# Designing a minibinder against a Serratia DUF3223 protein

The target is a DUF3223 domain-containing protein from Serratia.

Target sequence: MPYVINGTTYRTKADVTKQCQHILYSTAIGNPVMDDDYDFLISVFKNHDGWDDKIANGLNGITTGVAPEGTICFYLKTDAGLMDISFPHSIRCMKK

Starting binder sequence: QLPLNLFYDDDNPELDAATGMSPKERRKARRKSIRASKDYLKGKISKDELKAIMRSLRPPGSGGAPSYDADDYVEDVNTPYFKAYLAAVD

This is the structural model for those sequences.
């Protein structure tokens, strides 16, 4: 079943996952996610069932960083600081 | 598709606050996750052993769900993007 994100059609959730992984590992750790990549990630993350809570203190950007378990993950920049967000979970929340 | 800049995360006070971890603690956790990922790709440990290691790297007292769970991580490790990342950290 297709998913349309930022004007691009993705055939499966796995295809959306691959794009998120591309952005994650091509963005230098701590750098802001820019331009079309930013818009893409917002479209994915807004499906997260905790989205409103995660941005309750405003949303100023997306960056990458080292997670507590030593992996690289996305962080939302908010007025209350960095807020982690899961793209696999966000994708699991996506509806057609 | 370019490798990540691997030296940035050492001096990020916002990340200190978000993780409850110092730069030294984050570097240690990252080295362990990288070592485990390499061992898995080389066949030295199984998929289940990698998952167990990743779960064990969470800080003591972390009661909540991880932002990136062990199953998601194993799938990620098998991609060309992650393999390029591993090559860049060496």
């Amino acid at each position: 079943m297709p998913y349309v994100i930022n004007g691009t059609t993705y055939r499966t959730k796995a295809d959306v996952t691959k794009q998120c992984q591309h952005i994650l590992y091509s963005t230098a750790i701590g750098n802001p996610v820019m331009d079309d990549d930013y818009d893409f990630l917002i479209s994915v993350f807004k499906n997260h069932d905790g989205w409103d809570d995660k941005i309750a203190n405003g949303l100023n950007g997306i960056t990458t960083g080292v997670a507590p378990e030593g992996t690289i993950c996305f962080y939302l920049k908010t007025d209350a600081g960095l807020m982690d967000i899961s793209f696999p979970h966000s994708i699991r929340c996506m509806k057609k | 598709q370019l490798p990540l800049n691997l030296f940035y995360d050492d001096d990020n006070p916002e990340l200190d606050a978000a993780t409850g971890m110092s730069p030294k603690e984050r570097r240690k956790a990252r080295r362990k996750s990288i070592r485990a990922s390499k061992d898995y790709l080389k066949g030295k440990i199984s998929k289940d052993e990698l998952k167990a290691i990743m779960r064990s790297l969470r800080p003591p007292g972390s009661g909540g769900a991880p932002s990136y769970d062990a199953d998601d991580y194993v799938e990620d490790v098998n991609t060309p993007y992650f393999k390029a990342y591993l090559a860049a950290v060496d």

All structures here are computer models, and every effect on binding is predicted from them rather than measured.

## Helices 1 and 2 of the binder

The first trial makes L15D/S33E in the starting design, our initial running best, and the variant is predicted to engage the target far less strongly. Binder L15, in helix 1, normally rests against target G65, Y75 and L82, while binder S33, in helix 2, hydrogen bonds to the backbone of target G70. The variant has no reliable placement. Burying a carboxylate in a nonpolar patch is probably costly, and glutamate may be too long for the serine's site, but either could be responsible.

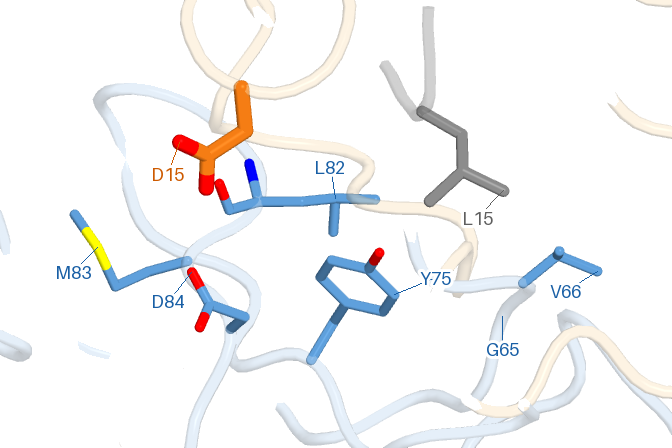
L15D overlaid on the earlier pose, with the old side chain gray, the new one orange and target residues, including G65, Y75 and L82, blue. Dashes in these pictures mark polar contacts in a single prediction; only those that persist from model to model count as bonds in the text.

The L15A/M21I change seems to hurt predicted binding. It trims the same leucine to a methyl group and puts a branched side chain in place of the binder's loop methionine, which lies against target P68. Again the pose is uncertain. Since neither substitution adds charge, I suspect that size and shape matter here too, although the two effects cannot be separated.

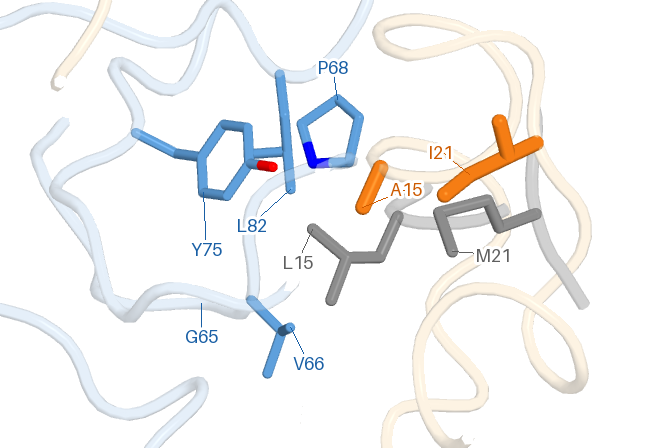
L15A/M21I beside target G65, V66, P68, Y75 and L82.

## Around target Y25

For L2I/F82M, the computed verdict is much worse binding. Binder L2, in the N-terminal loop, has no lasting contact with the target, whereas F82 in helix 5 leans on target Y25. That makes the lost aromatic ring the likelier cause, but the variant does not dock convincingly, and neither substitution is tested alone.

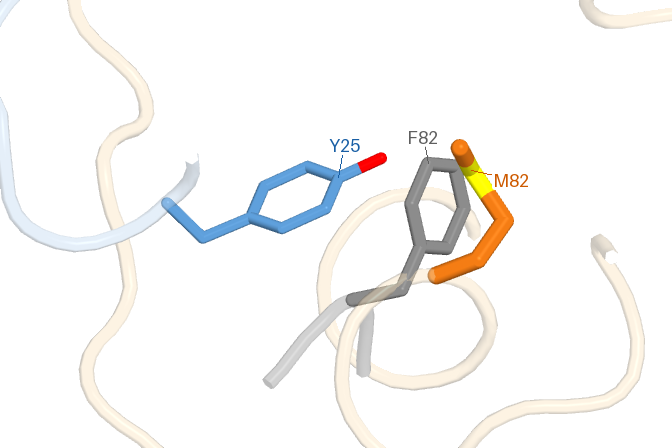
F82M next to target Y25.

With D76L/Y85M, predicted binding deteriorates sharply against the running best. Binder D76, in helix 4, hydrogen bonds to target Q21 and Y25, and binder Y85, in helix 5, sits against target Y25 and I72. Leucine cannot make those hydrogen bonds, and methionine has no flat ring to offer. No dependable pose emerges, plausibly because two partners of target Y25 change together.

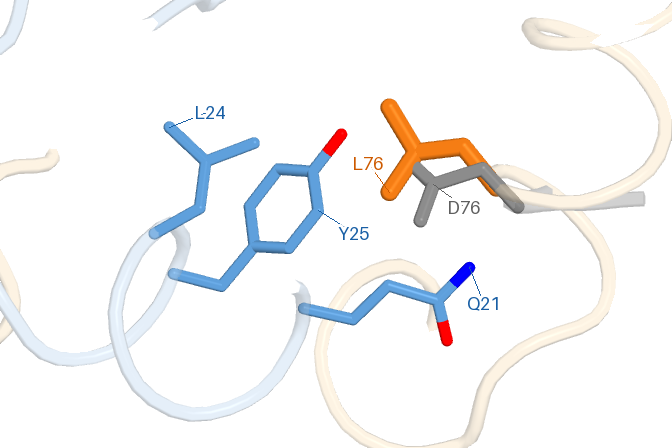
D76L overlaid on the earlier pose, near target Q21, L24 and Y25.

If L4Y goes ahead, the running best is expected to remain the better binder. L4, in the binder's N-terminal loop, touches target Y25, S26 and A28, while the tyrosine only grazes A28. Further away, binder A18 picks up target Y75, but binder R30, S33 and D76 lose their packing against target V66, G70 and Q21, respectively. My reading is that the larger ring fits poorly and shifts the binder a little.

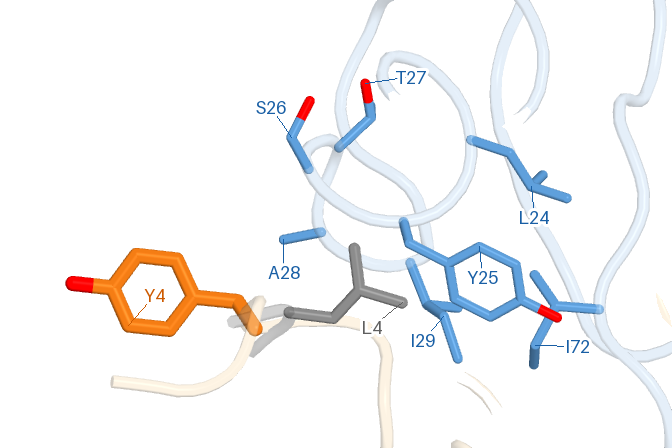
L4Y along the target stretch from L24 to I29, with I72 also shown.

## Binder loops and flanking helices

One would expect the P66S variant to bind more weakly than the running best. P66, in the binder loop between helices 3 and 4, just brushes target E69; the serine instead makes a hydrogen bond through its backbone to target H48. Binder P3 and Y68 gain contacts with target S26 and C73, but binder S67 loses its backbone hydrogen bond to target S86, and binder L4 leaves target Y25. These exchanges do not clearly explain the result, though a proline may help hold the loop in shape.

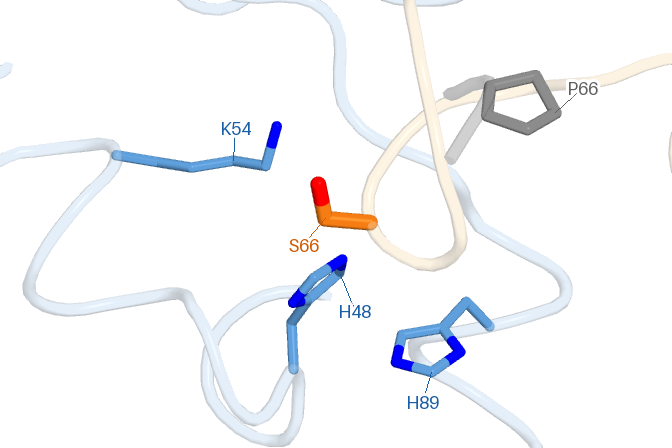
P66S near target H48, K54 and H89, with the old binder overlaid on the new pose.

The Y8L variant is predicted to engage the target about as strongly as the running best. At this position in the binder's N-terminal loop, tyrosine and leucine both rest on target I29, so an aliphatic side chain appears sufficient. Binder L4 again slips off target Y25, with no evident penalty. The substitution is not kept.

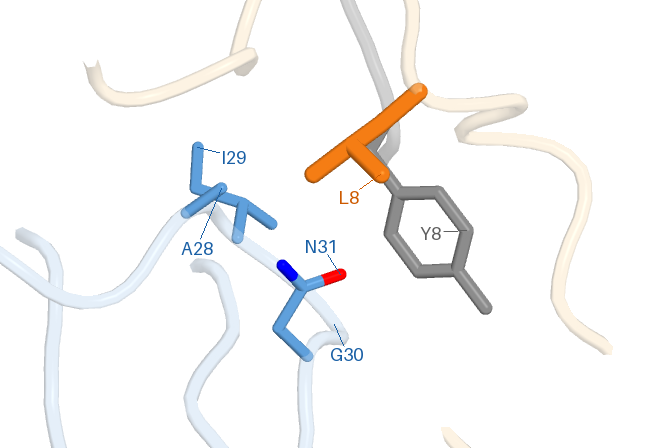
Y8L beside target A28, I29, G30 and N31.

The Y85F change seems to hurt badly in the prediction. It removes only the hydroxyl from the helix 5 tyrosine that meets target Y25 and I72, yet the binder can no longer be placed with confidence. No hydrogen bond from that hydroxyl to the target is seen, so the contacts leave this unexplained. It might support the binder's own fold or suit a partly exposed site.

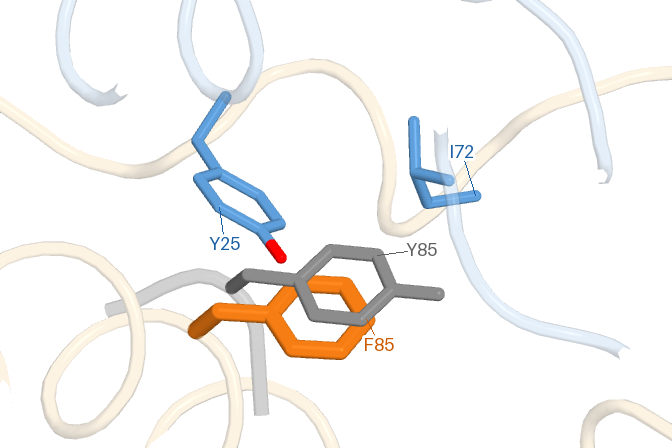
Y85F with target Y25 and I72.

The computed verdict on T19D/L57I is a large loss of binding. Binder T19, in helix 1, lies on target P68, and binder L57, in helix 3, lies on the adjacent target E69. The variant gives no trustworthy pose to inspect. Aspartate would bring charge against a proline ring and near a glutamate, while isoleucine's branching could disturb helical packing; either or both may matter.

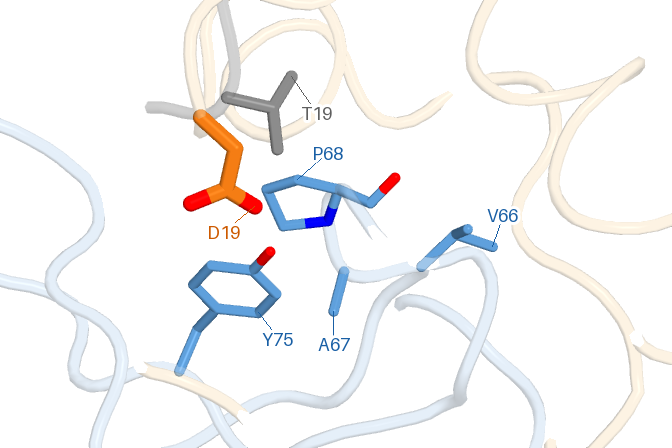
T19D overlaid on the earlier pose, near target V66, A67, P68 and Y75.

With F82W, modelled binding deteriorates relative to the running best. The tryptophan in helix 5 keeps the phenylalanine's contact with target Y25 and also reaches target T71. Binder N5 gains packing on target Y25 and a hydrogen bond to the target T27 backbone, and binder Y68 meets target C73. Against that, binder L4, L15 and R30 lose target Y25, L82 and V66, respectively. The larger ring may win local contacts at the expense of the fit elsewhere.

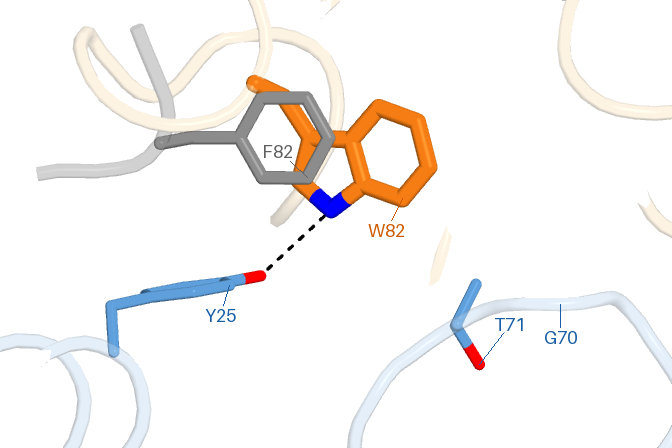
F82W with target Y25, G70 and T71.

If T79H goes ahead, the running best is predicted to be by far the better binder. T79, in the binder loop between helices 4 and 5, makes only a glancing contact with target Q21, and the histidine variant finds no settled pose. So slight a contact hardly accounts for the loss. Perhaps threonine organizes the turn, or histidine crowds the target helix. The starting design is still the running best.

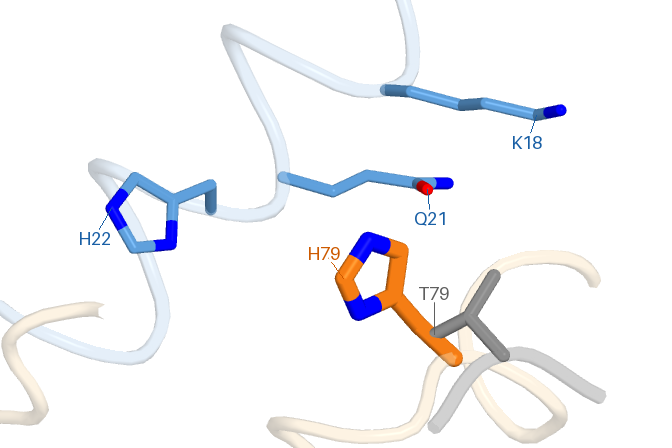
T79H overlaid on the earlier pose, near target K18, Q21 and H22.

## The loop before helix 4 and its surroundings

One would expect the Y68F variant to bind more tightly than the running best, and it is carried forward. In this binder loop, tyrosine contacts target T71, F87 and P88, whereas phenylalanine keeps T71 and exchanges the other two for target E69. Without its hydroxyl, the ring may settle more comfortably against that target segment.

Meanwhile, binder L4 and D76 stop packing against target Y25 and Q21, respectively, and binder S67 loses its backbone hydrogen bond to target S86. The L4 and S67 contacts also disappear with P66S, so their loss alone is a poor explanation of that earlier result.

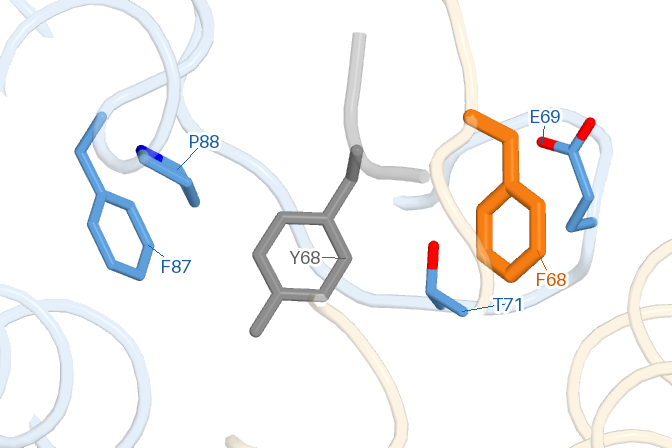
Y68F among target E69, T71, F87 and P88.

The S67E variant is predicted to engage the target more strongly than the Y68F design, and it becomes the running best. Binder S67 by now only skims target D84. The glutamate forms a salt bridge with target K54, hydrogen bonds to target H48 and the backbone of target S86, and packs against S86. Its own backbone hydrogen bonds to target D84, and elsewhere binder Y8 gains target G30. The new carboxylate does sit near the like charge of D84, but its several polar partners apparently outweigh the repulsion.

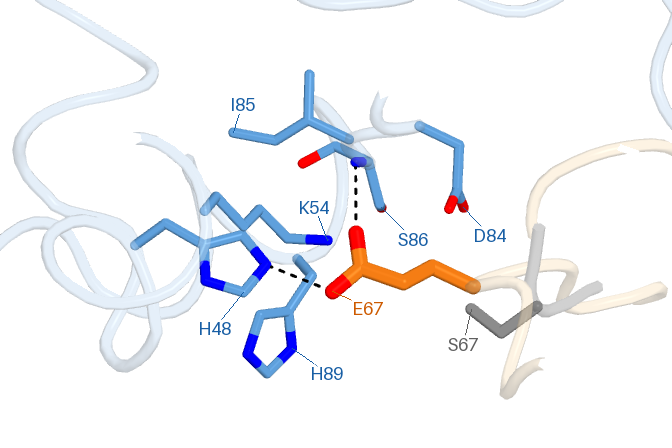
S67E with target H48, K54, D84 and S86.

The R30M/S62A change seems to help predicted binding, and both substitutions are kept. Binder R30, in helix 2, packs against target V66, while the methionine lightly touches target I29, V66, G70 and I72. Binder loop residue S62 has no persistent contact, and the alanine just reaches target P68. The contact between binder Y8 and target G30 disappears again. Less polar side chains may suit these largely nonpolar surroundings, but the new contacts are faint, and neither substitution can take the credit alone.

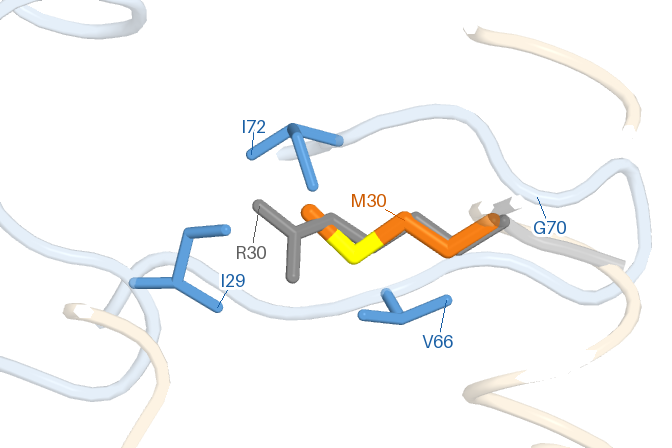
R30M near target I29, V66, G70 and I72.

For L4I/P66F, the computed verdict is roughly steady binding. Binder L4 has no stable target contact in the running best, and the isoleucine finds target I29. At binder position 66, the proline's slight touch on target E69 gives way to a phenylalanine lying against target P68, Y75 and D84. The extra packing brings no clear predicted gain, though opposing effects could be cancelling, and the pair is not kept.

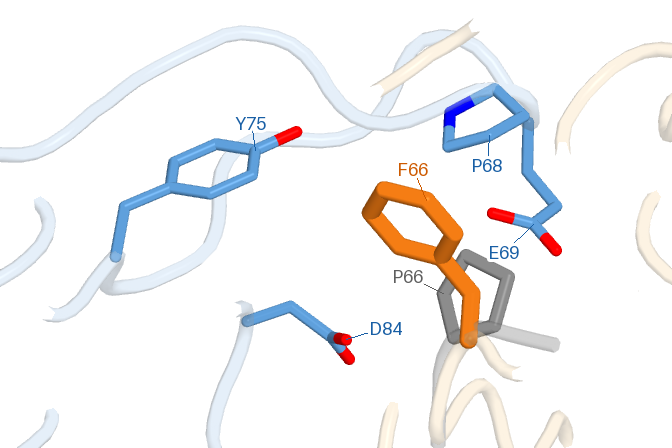
P66F among target P68, E69, Y75 and D84.

With P66A, predicted binding holds about steady, and the running best stays unchanged. The alanine trades the proline's marginal contact with target E69 for a backbone hydrogen bond to target D84. Removing proline frees an amide to donate such a bond, which might offset a more flexible loop. Proline therefore looks dispensable here, and the penalty for P66S may reflect serine itself or the earlier loop sequence.

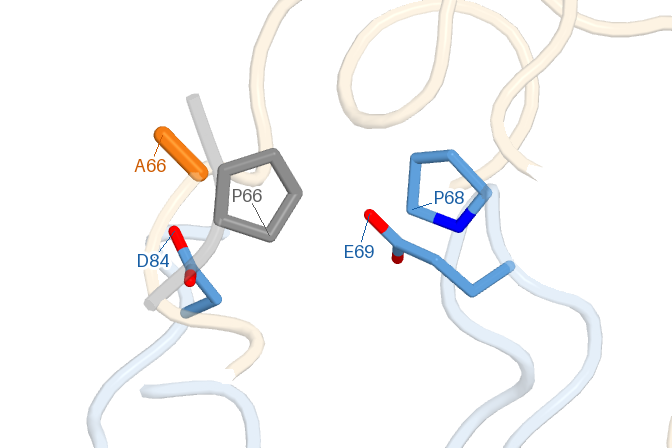
P66A beside target P68, E69 and D84.

## The whole interface

The overall best design carries R30M/S62A/S67E/Y68F. It is predicted to bind far better than the starting design, and its interface is modelled with confidence.

Final binder sequence: QLPLNLFYDDDNPELDAATGMSPKERRKAMRKSIRASKDYLKGKISKDELKAIMRSLRPPGAGGAPEFDADDYVEDVNTPYFKAYLAAVD

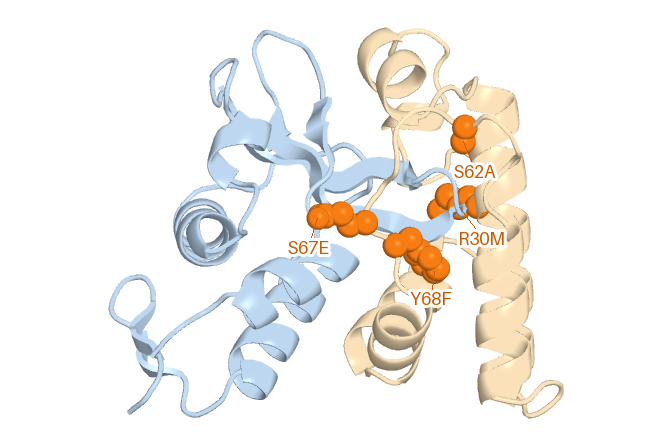
The final complex, with the target pale blue, the binder pale orange and the R30M/S62A/S67E/Y68F side chains as orange spheres.

The predictions favor a binder loop with glutamate at position 67, reaching target H48, K54 and S86, and phenylalanine at 68, against target E69 and T71. Each is supported by a single substitution. Methionine at binder position 30 and alanine at 62 are favored as a pair.

Around target Y25, they favor keeping the binder's hydrogen-bonding D76 and aromatic F82 and Y85, where even F82W or Y85F is costly. Across target P68, E69, G70, Y75 and L82, they favor the binder's nonpolar L15, M21 and L57 and small polar T19 and S33, although these, like D76, are changed only in pairs. Binder Y73 and Y81 add aromatic packing, and binder D72 forms a salt bridge with target R92, but none of the three is tested.

Binder position 8 tolerates leucine, and position 66 tolerates alanine in the final loop. The predictions argue against tyrosine at 4, histidine at 79, serine at 66 in the original loop and, more tentatively, acidic residues at 15, 19 or 33. They favor new charge where the target offers polar partners, and closely fitting uncharged side chains over its nonpolar patches.